Engineer: The target is the dimerisation/phosphoacceptor domain-containing signal transduction histidine kinase protein from Acidobacteriota.

Target sequence: MKLAGRTQIMAEENKVPQELVKELRVLAHDLSNALETIVQATYLLSQATLREDTRRWVELIDQSSQEAVRLNKKLREILRSQG

Starting minibinder: GRPLPSPREFRELQRLPPDEVYRRLERLLREAGLEAQADRLVRYRRRNPPRSSGPIALGVLLLRQIPPEDRERRARAFDRYFDHYVRRRREYGF

Structure prediction before any mutation:
Amino acid sequence: MKLAGRTQIMAEENKVPQELVKELRVLAHDLSNALETIVQATYLLSQATLREDTRRWVELIDQSSQEAVRLNKKLREILRSQG
Amino acid sequence: GRPLPSPREFRELQRLPPDEVYRRLERLLREAGLEAQADRLVRYRRRNPPRSSGPIALGVLLLRQIPPEDRERRARAFDRYFDHYVRRRREYGF
């Protein structure tokens, strides 16, 4: 808590500046597009004839990209609540 | 090994407007006589306007690897690819 001499700074607003929210929304949309491509490319790769060890790495990529999609969706929800 | 599309080809397609990439995928289907698949693609696009070219560009690259004379292989490749594309957009909210 800041001392009384600095109370003119509004520390109680729980909003991110709107220009930053706008920039973050653009980044989240761009990230979503990149993740969609990764998801589709991983699927196409999984349809090829692969050695067993390579197939396991593809499965890990698929699982990790699904988690990234989930995190980005949560980020977009947070950004939506900010503005 | 298996042939992979070049990253340069993908980036070139990715820079095109999404509707242009959709038209190219549609053309590849109709040129092979896959009218049912092409109609499905057009109906989906109408109901779900695309916001990016990347995922559809993968469809274009996939079909280019299969000669148009091999109609049955193109049909199967498209059906598997597009079923997955539609499912993931629904599940993930792309």
């Amino acid at each position: 808590m800041k001392l009384a001499g600095r109370t003119q700074i509004m520390a109680e607003e729980n909003k991110v500046p709107q220009e930053l929210v706008k920039e973050l929304r653009v980044l989240a949309h761009d990230l979503s597009n990149a993740l969609e491509t990764i998801v589709q490319a991983t699927y196409l790769l999984s349809q090829a004839t692969l050695r067993e060890d390579t197939r396991r790495w593809v499965e890990l990529i698929d699982q990790s990209s699904q988690e990234a999609v989930r995190l980005n969706k949560k980020l977009r929800e947070i950004l939506r609540s900010q503005g | 090994g298996r042939p992979l599309p070049s990253p340069r080809e993908f980036r070139e397609l990715q820079r095109l407007p999404p509707d242009e990439v959709y038209r190219r995928l549609e053309r590849l289907l109709r040129e092979a006589g896959l009218e049912a698949q092409a109609d499905r693609l057009v109906r989906y696009r109408r109901r779900n306007p695309p916001r990016s070219s990347g995922p559809i560009a993968l469809g274009v690259l996939l079909l280019r690897q299969i000669p148009p004379e091999d109609r049955e292989r193109r049909a199967r490749a498209f059906d598997r690819y597009f079923d997955h594309y539609v499912r993931r957009r629904r599940e993930y909210g792309f």

Analyst: All structures and effects here come from comparing computed models, and none is measured.

Engineer: What does S52→K do? The binder's S52 lies in a loop, against target N33.

Analyst: It is predicted to be neutral, so the starting design remains the working design. The lysine variant cannot be placed reliably, which leaves its contacts unknown.

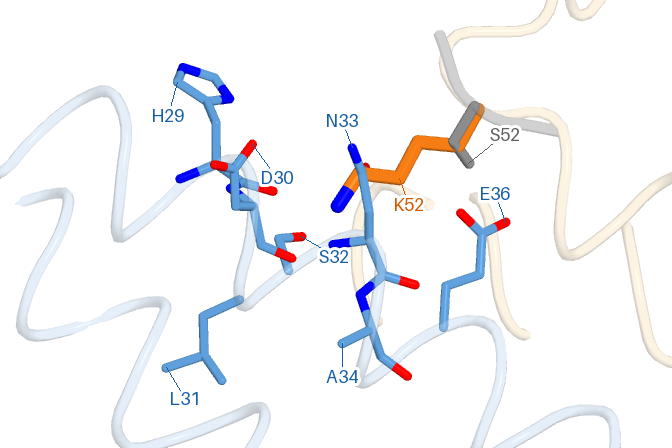
S52→K near target N33 and E36, overlaid on the earlier pose, with the old side chain gray, the new one orange and target residues blue. Each close-up shows one of several predicted models, with close polar atoms joined by dashes; only those that persist from model to model count as bonds in the text.

Engineer: And P55→F/F94→H? P55 in helix 4 meets target E36, while the terminal F94 rests on target L35, E36 and V69.

Analyst: Predicted affinity decreases, and the docking is uncertain. Histidine may suit that greasy patch less well, but the bulky replacement for proline could also be responsible.

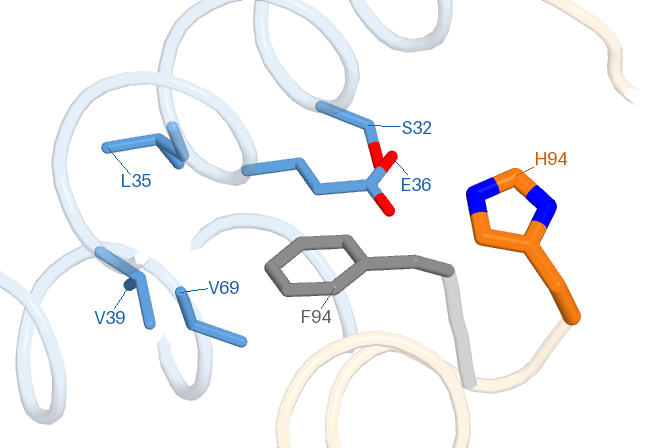
F94→H near target L35, E36 and V69, overlaid on the earlier pose.

Engineer: How about Y81→I/Y92→E, in helix 5? Y81 grazes target Q40 and L44. Y92 covers target V39 and V69 and hydrogen-bonds to Q66.

Analyst: This is a poorer predicted binder, with no dependable placement. Both rings are gone, and a charge beside the target's valines is plausibly unfavorable.

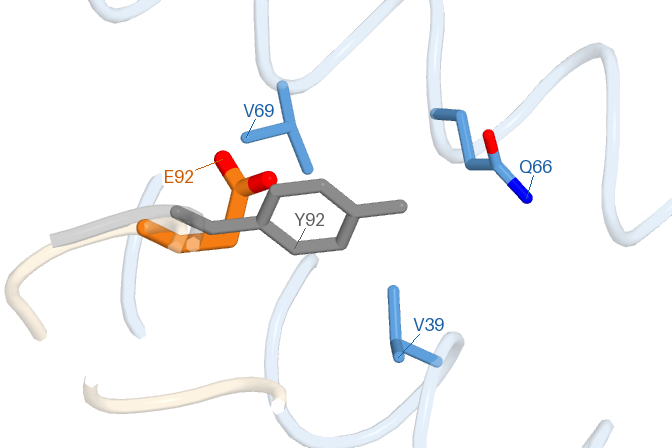
Y92→E near target V39, Q66 and V69, overlaid on the earlier pose.

Engineer: What about Q14→E/S52→N? Q14 in helix 1 has no lasting target contact, and S52 touches target N33.

Analyst: The pair is predicted to be beneficial and enters the working design. N52 hydrogen-bonds to the target's N33 backbone and to E36, and binder H84 gains contact with target V39. E14 makes no consistent contact, so the new amide is the likelier cause, though it is not isolated.

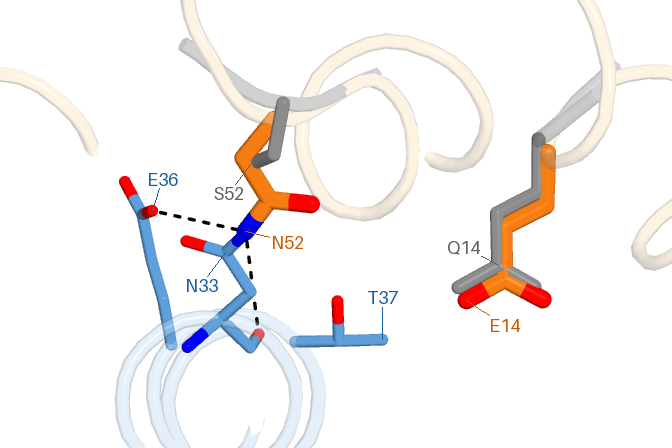
Q14→E/S52→N, with target N33, E36 and T37.

Engineer: Take F10→M/F94→L. F10 in helix 1 leans on target T37, and F94 on target S32, L35, E36 and V69.

Analyst: Predicted affinity decreases sharply, and no clear binding arrangement emerges. Both replacements are hydrophobic, so at least one site may need a ring's broad, flat shape.

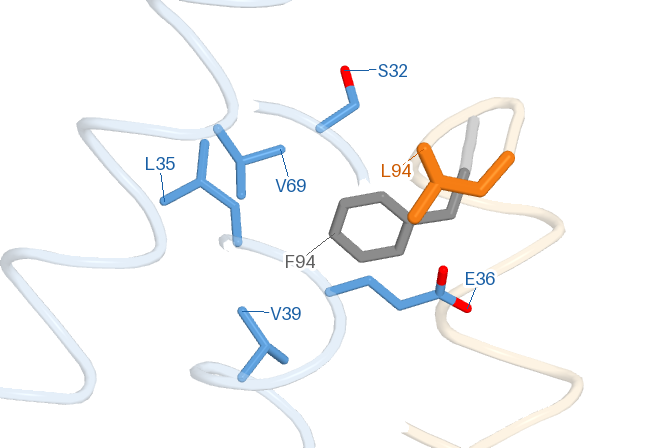
F94→L, with target L35, E36 and V69.

Engineer: And G54→F/Y85→R? G54 in helix 4 skims target T37, and Y85 in helix 5 sits against target Q40.

Analyst: That is predicted to be very harmful, with the binder's position unresolved. A ring may not fit where glycine was, or arginine may be a poor stand-in for tyrosine.

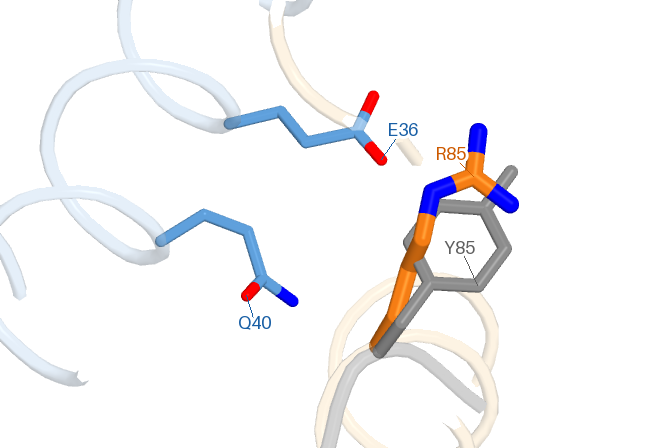
Y85→R, with target E36 and Q40.

Engineer: What happens with L58→F/R88→Y? L58 in helix 4 nestles against target Q40, A41 and L44, and R88 in helix 5 lies along target V39.

Analyst: The variant is predicted to be deleterious. Its placement is too uncertain to explain why, though either ring could crowd the interface.

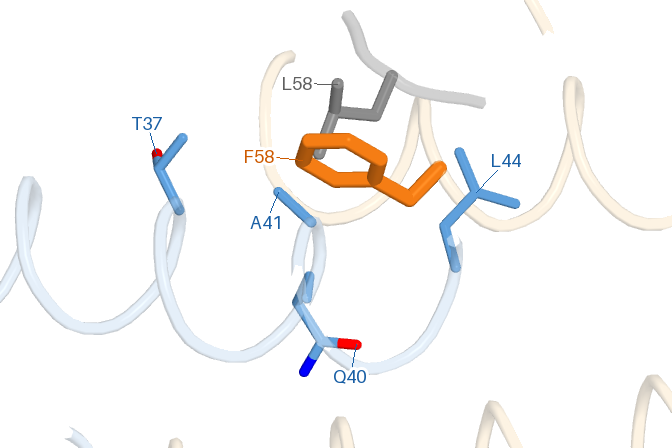
L58→F, with target Q40, A41 and L44.

Engineer: How does L62→Y/Y85→F fare? L62 in helix 4 touches target L44, and Y85 touches target Q40.

Analyst: Predicted affinity increases greatly, and both substitutions join the working design. Y62 keeps the contact with target L44, F85 only brushes target E36 and Q40, and binder Y81 settles onto target Y43 and L44. The bond from N52 to target N33 moves off the backbone. Tighter packing around target L44 may explain the gain, but neither substitution can claim it alone.

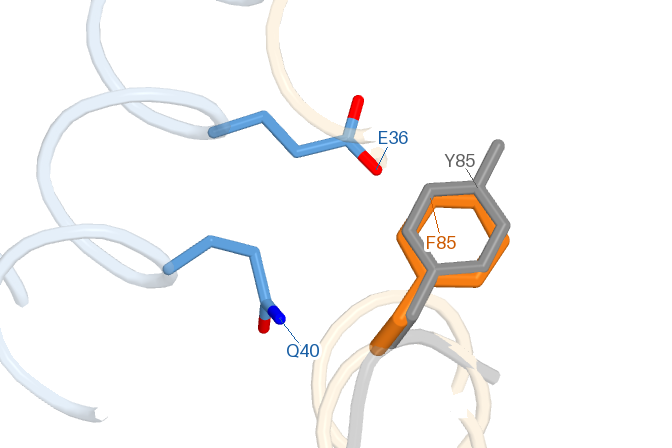
Y85→F, with target E36 and Q40.

Engineer: What of R89→K/F94→N? R89 in helix 5 forms a salt bridge with target E36. F94 spans target S32, L35, E36, V39 and V69.

Analyst: It is a much poorer predicted binder and finds no trustworthy position. Lysine keeps the charge but has different geometry, while small, polar asparagine probably leaves the hydrophobic patch uncovered.

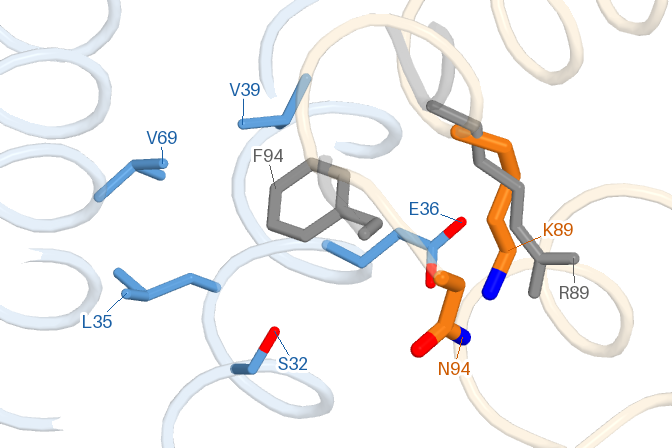
R89→K/F94→N near target L35, E36 and V69, overlaid on the earlier pose.

Engineer: And R51→H alone? This loop arginine hardly reaches target N33.

Analyst: It is predicted to be helpful, so the working design takes it on. H51 lies against target H29 and makes a backbone hydrogen bond with target N33. N52 regains its bond to the target backbone, and P55 meets target T37. The compact ring seems to seat the whole loop better.

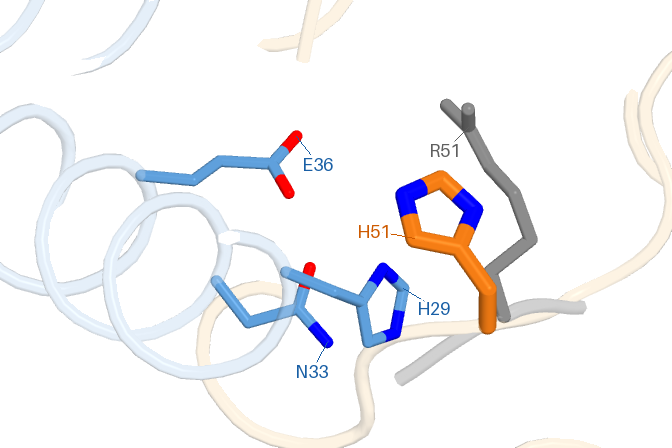
R51→H, with target H29, N33 and E36.

Engineer: Consider N52→R/Y81→F. N52 hydrogen-bonds to target N33 and E36. Y81 contacts target Q40, Y43 and L44, with a backbone bond to Q40.

Analyst: The combination is predicted to be strongly deleterious. R52 touches target N33 without either hydrogen bond, and F81 loses target Y43. H51 and F85 lose their backbone bonds, and P55 leaves target T37. Both regions appear to loosen, so the blame cannot be assigned.

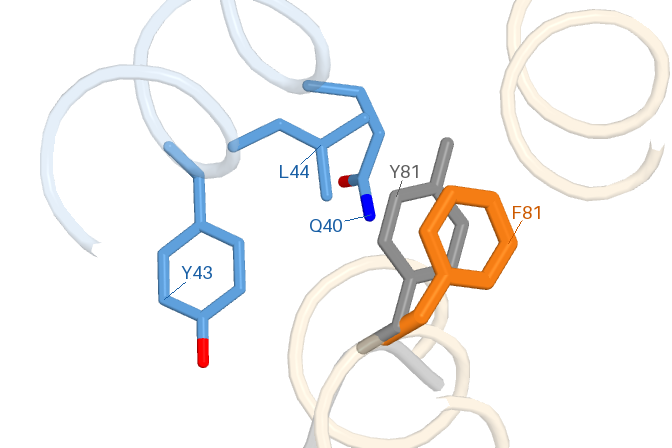
Y81→F, with target Q40, Y43 and L44.

Engineer: What about F85→I? F85 now rests on target Q40 and makes a backbone hydrogen bond with it.

Analyst: It is predicted to be harmless, but brings no gain and is not kept. I85 still touches target Q40, although that bond and some contacts from H51, P55 and H84 disappear. A ring seems dispensable here, and the contacts don't explain why those losses cost so little.

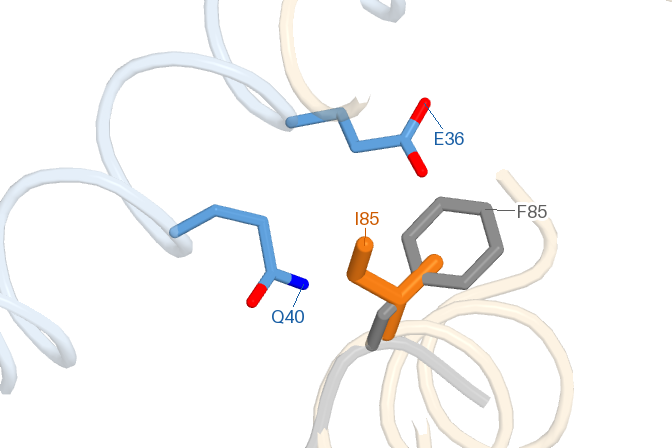
F85→I, with target E36 and Q40.

Engineer: And F94→H by itself? F94 covers target L35, E36, V39 and V69.

Analyst: Predicted affinity decreases steeply. H94 leaves the hydrophobic residues and only skirts target H29, S32, E36 and R76. The binder's 51–52 loop also loses its backbone bonds to target N33. This isolates position 94, and suggests that its nonpolar ring anchors more than its own surroundings.

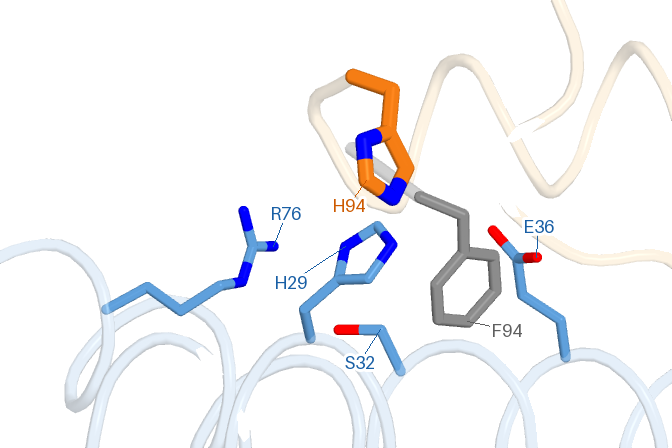
F94→H near target H29, S32, E36 and R76, with the old binder overlaid on the new pose.

Engineer: What does reverting with E14→Q/N52→S do? E14 has no regular target partner, while N52 bonds to the target's N33 backbone and E36.

Analyst: The reversal is predicted to be harmful. S52 bonds to target N33 but misses E36, and H51, P55 and F85 each lose contact. Serine may be too short to hold the loop as well, though position 14 could contribute indirectly.

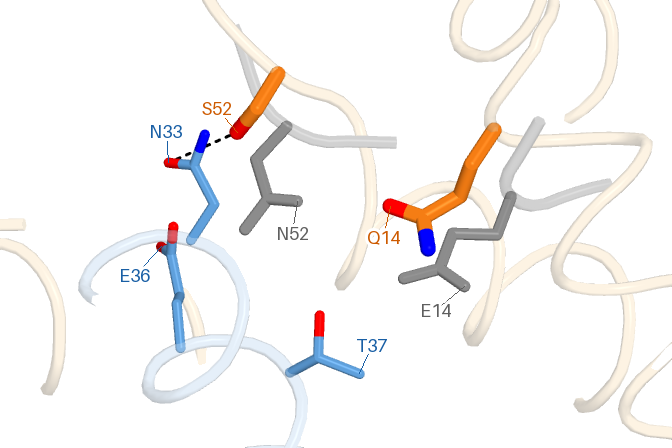
E14→Q/N52→S, with target N33, E36 and T37.

Engineer: How about L4→F/L58→F? L4 is in a loop with no stable target contact, and L58 now fits against target T37, Q40 and A41.

Analyst: This makes a far poorer predicted binder. F4 stays unengaged, while F58 trades target Q40 for L44. Y81 loses target Y43 and L44, and H84 loses its packing on target Q40. The larger residue at 58 probably displaces its neighbors, consistent with the earlier variant carrying it.

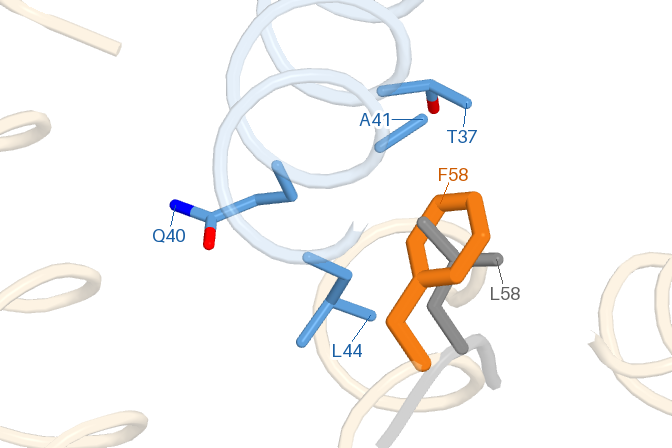
L58→F, with target T37, Q40, A41 and L44.

Engineer: And L4→N/F94→Y? L4 has no fixed partner, and F94 sits on target L35, E36, V39 and V69.

Analyst: Predicted affinity decreases substantially. N4 makes no lasting contact, and Y94 keeps only target E36 and V69. The 51–52 loop again loses its backbone bonds. The hydroxyl likely suits this nonpolar patch poorly, though position 4 changes too.

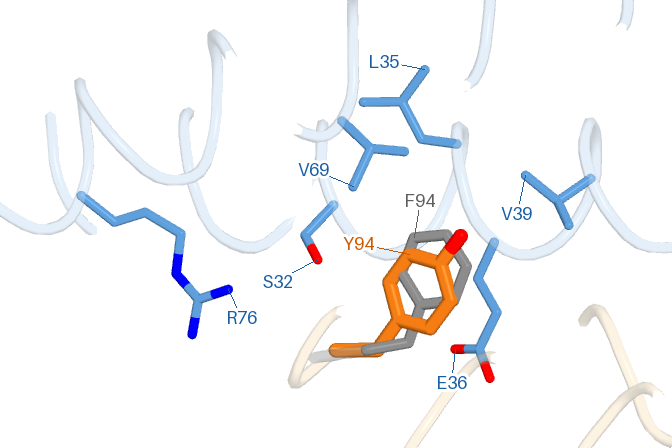
F94→Y, with target L35, E36, V39 and V69.

Engineer: What happens with Y81→R/Y92→R? Y81 lies across target Q40, Y43 and L44. Y92 meets target V39, Q66 and V69, with a backbone bond to K73.

Analyst: It is predicted to be highly deleterious, and the models cannot locate the binder with confidence. Flexible, charged chains presumably replace the rings' packing badly, and R92 might be repelled by target K73.

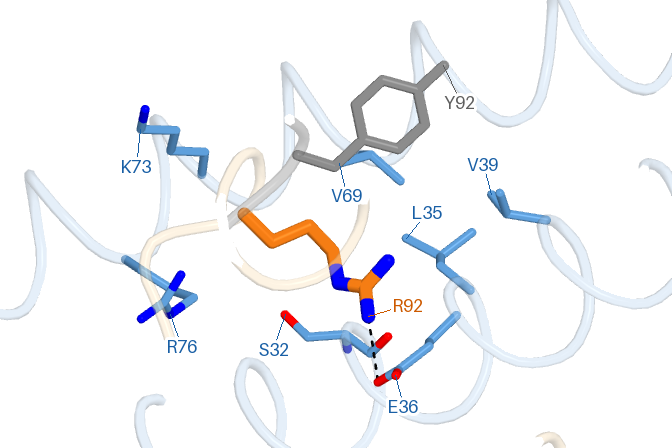
Y92→R, with target V39, V69, K73 and R76.

Engineer: And N52→F alone, replacing the amide that bonds to target N33 and E36?

Analyst: That is a poorer predicted binder. F52 touches target N33, but its ring cannot make those bonds. F94 gains target S32, yet H51 loses its backbone bond, P55 leaves target T37, and R88 loses a salt bridge to target D62. Packing alone seems not to replace asparagine's polar contacts.

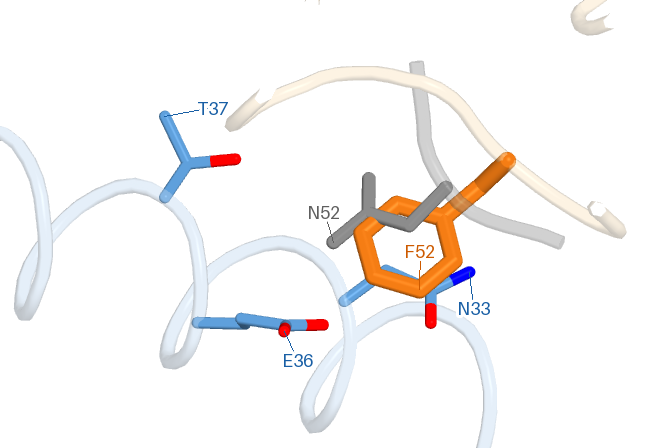
N52→F, with target N33, E36 and T37.

Engineer: What about N52→S/H84→S? N52 bonds to target N33 and E36. H84 in helix 5 bonds to target Q40 and presses against Q40 and Y43.

Analyst: The pair is predicted to be severely harmful. S52 keeps the bond to target E36 but not to the N33 backbone, and P55 loses target T37. S84 still bonds to target Q40 and touches Y43, but no longer packs against Q40. The drop exceeds that of the other N52→S variant, hinting that histidine's bulk matters.

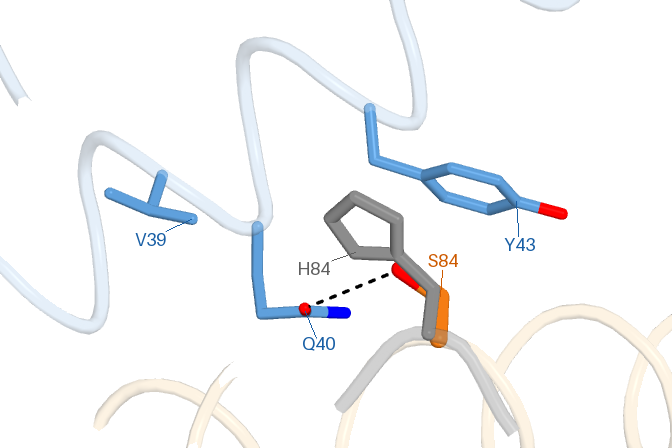
H84→S, with target V39, Q40 and Y43.

Engineer: Which design comes out best, and what does this target want?

Analyst: The working design carries Q14→E/R51→H/S52→N/L62→Y/Y85→F. It is a far better predicted binder than the start, with a confidently modelled interface.

Its sequence is: GRPLPSPREFRELERLPPDEVYRRLERLLREAGLEAQADRLVRYRRRNPPHNSGPIALGVLYLRQIPPEDRERRARAFDRYFDHFVRRRREYGF

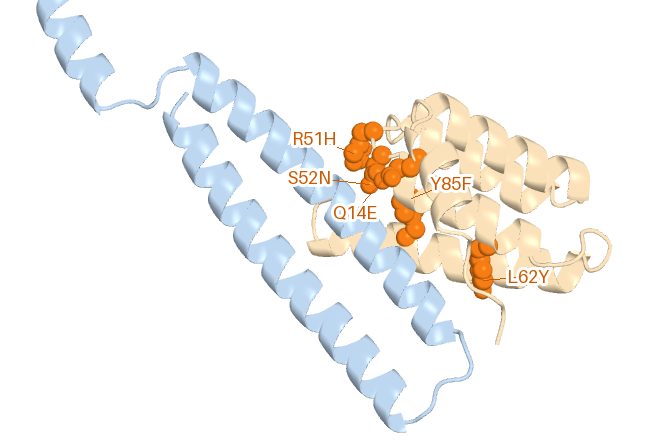
The final complex, with the target pale blue, the binder pale orange and side chains that differ from the start as orange spheres.

Analyst: The predictions favor phenylalanine at binder position 94, over target L35, V39 and V69, with Y92 beside it. In the loop they favor histidine at 51 against target H29, and asparagine at 52 bonding to target N33 and E36. Around target Q40, Y43 and L44, they favor leucine at 58 and rings at 62, 81 and 84, while 85 accepts phenylalanine or isoleucine. F10 and P55 meet target T37, and R88 and R89 pair with target D62 and E36.

They disfavor more polar residues at 94, a ring at 52 or 58, and charges replacing the tyrosines at 81 and 92. Only positions 51, 52, 85 and 94 are changed singly, so the other preferences are less certain.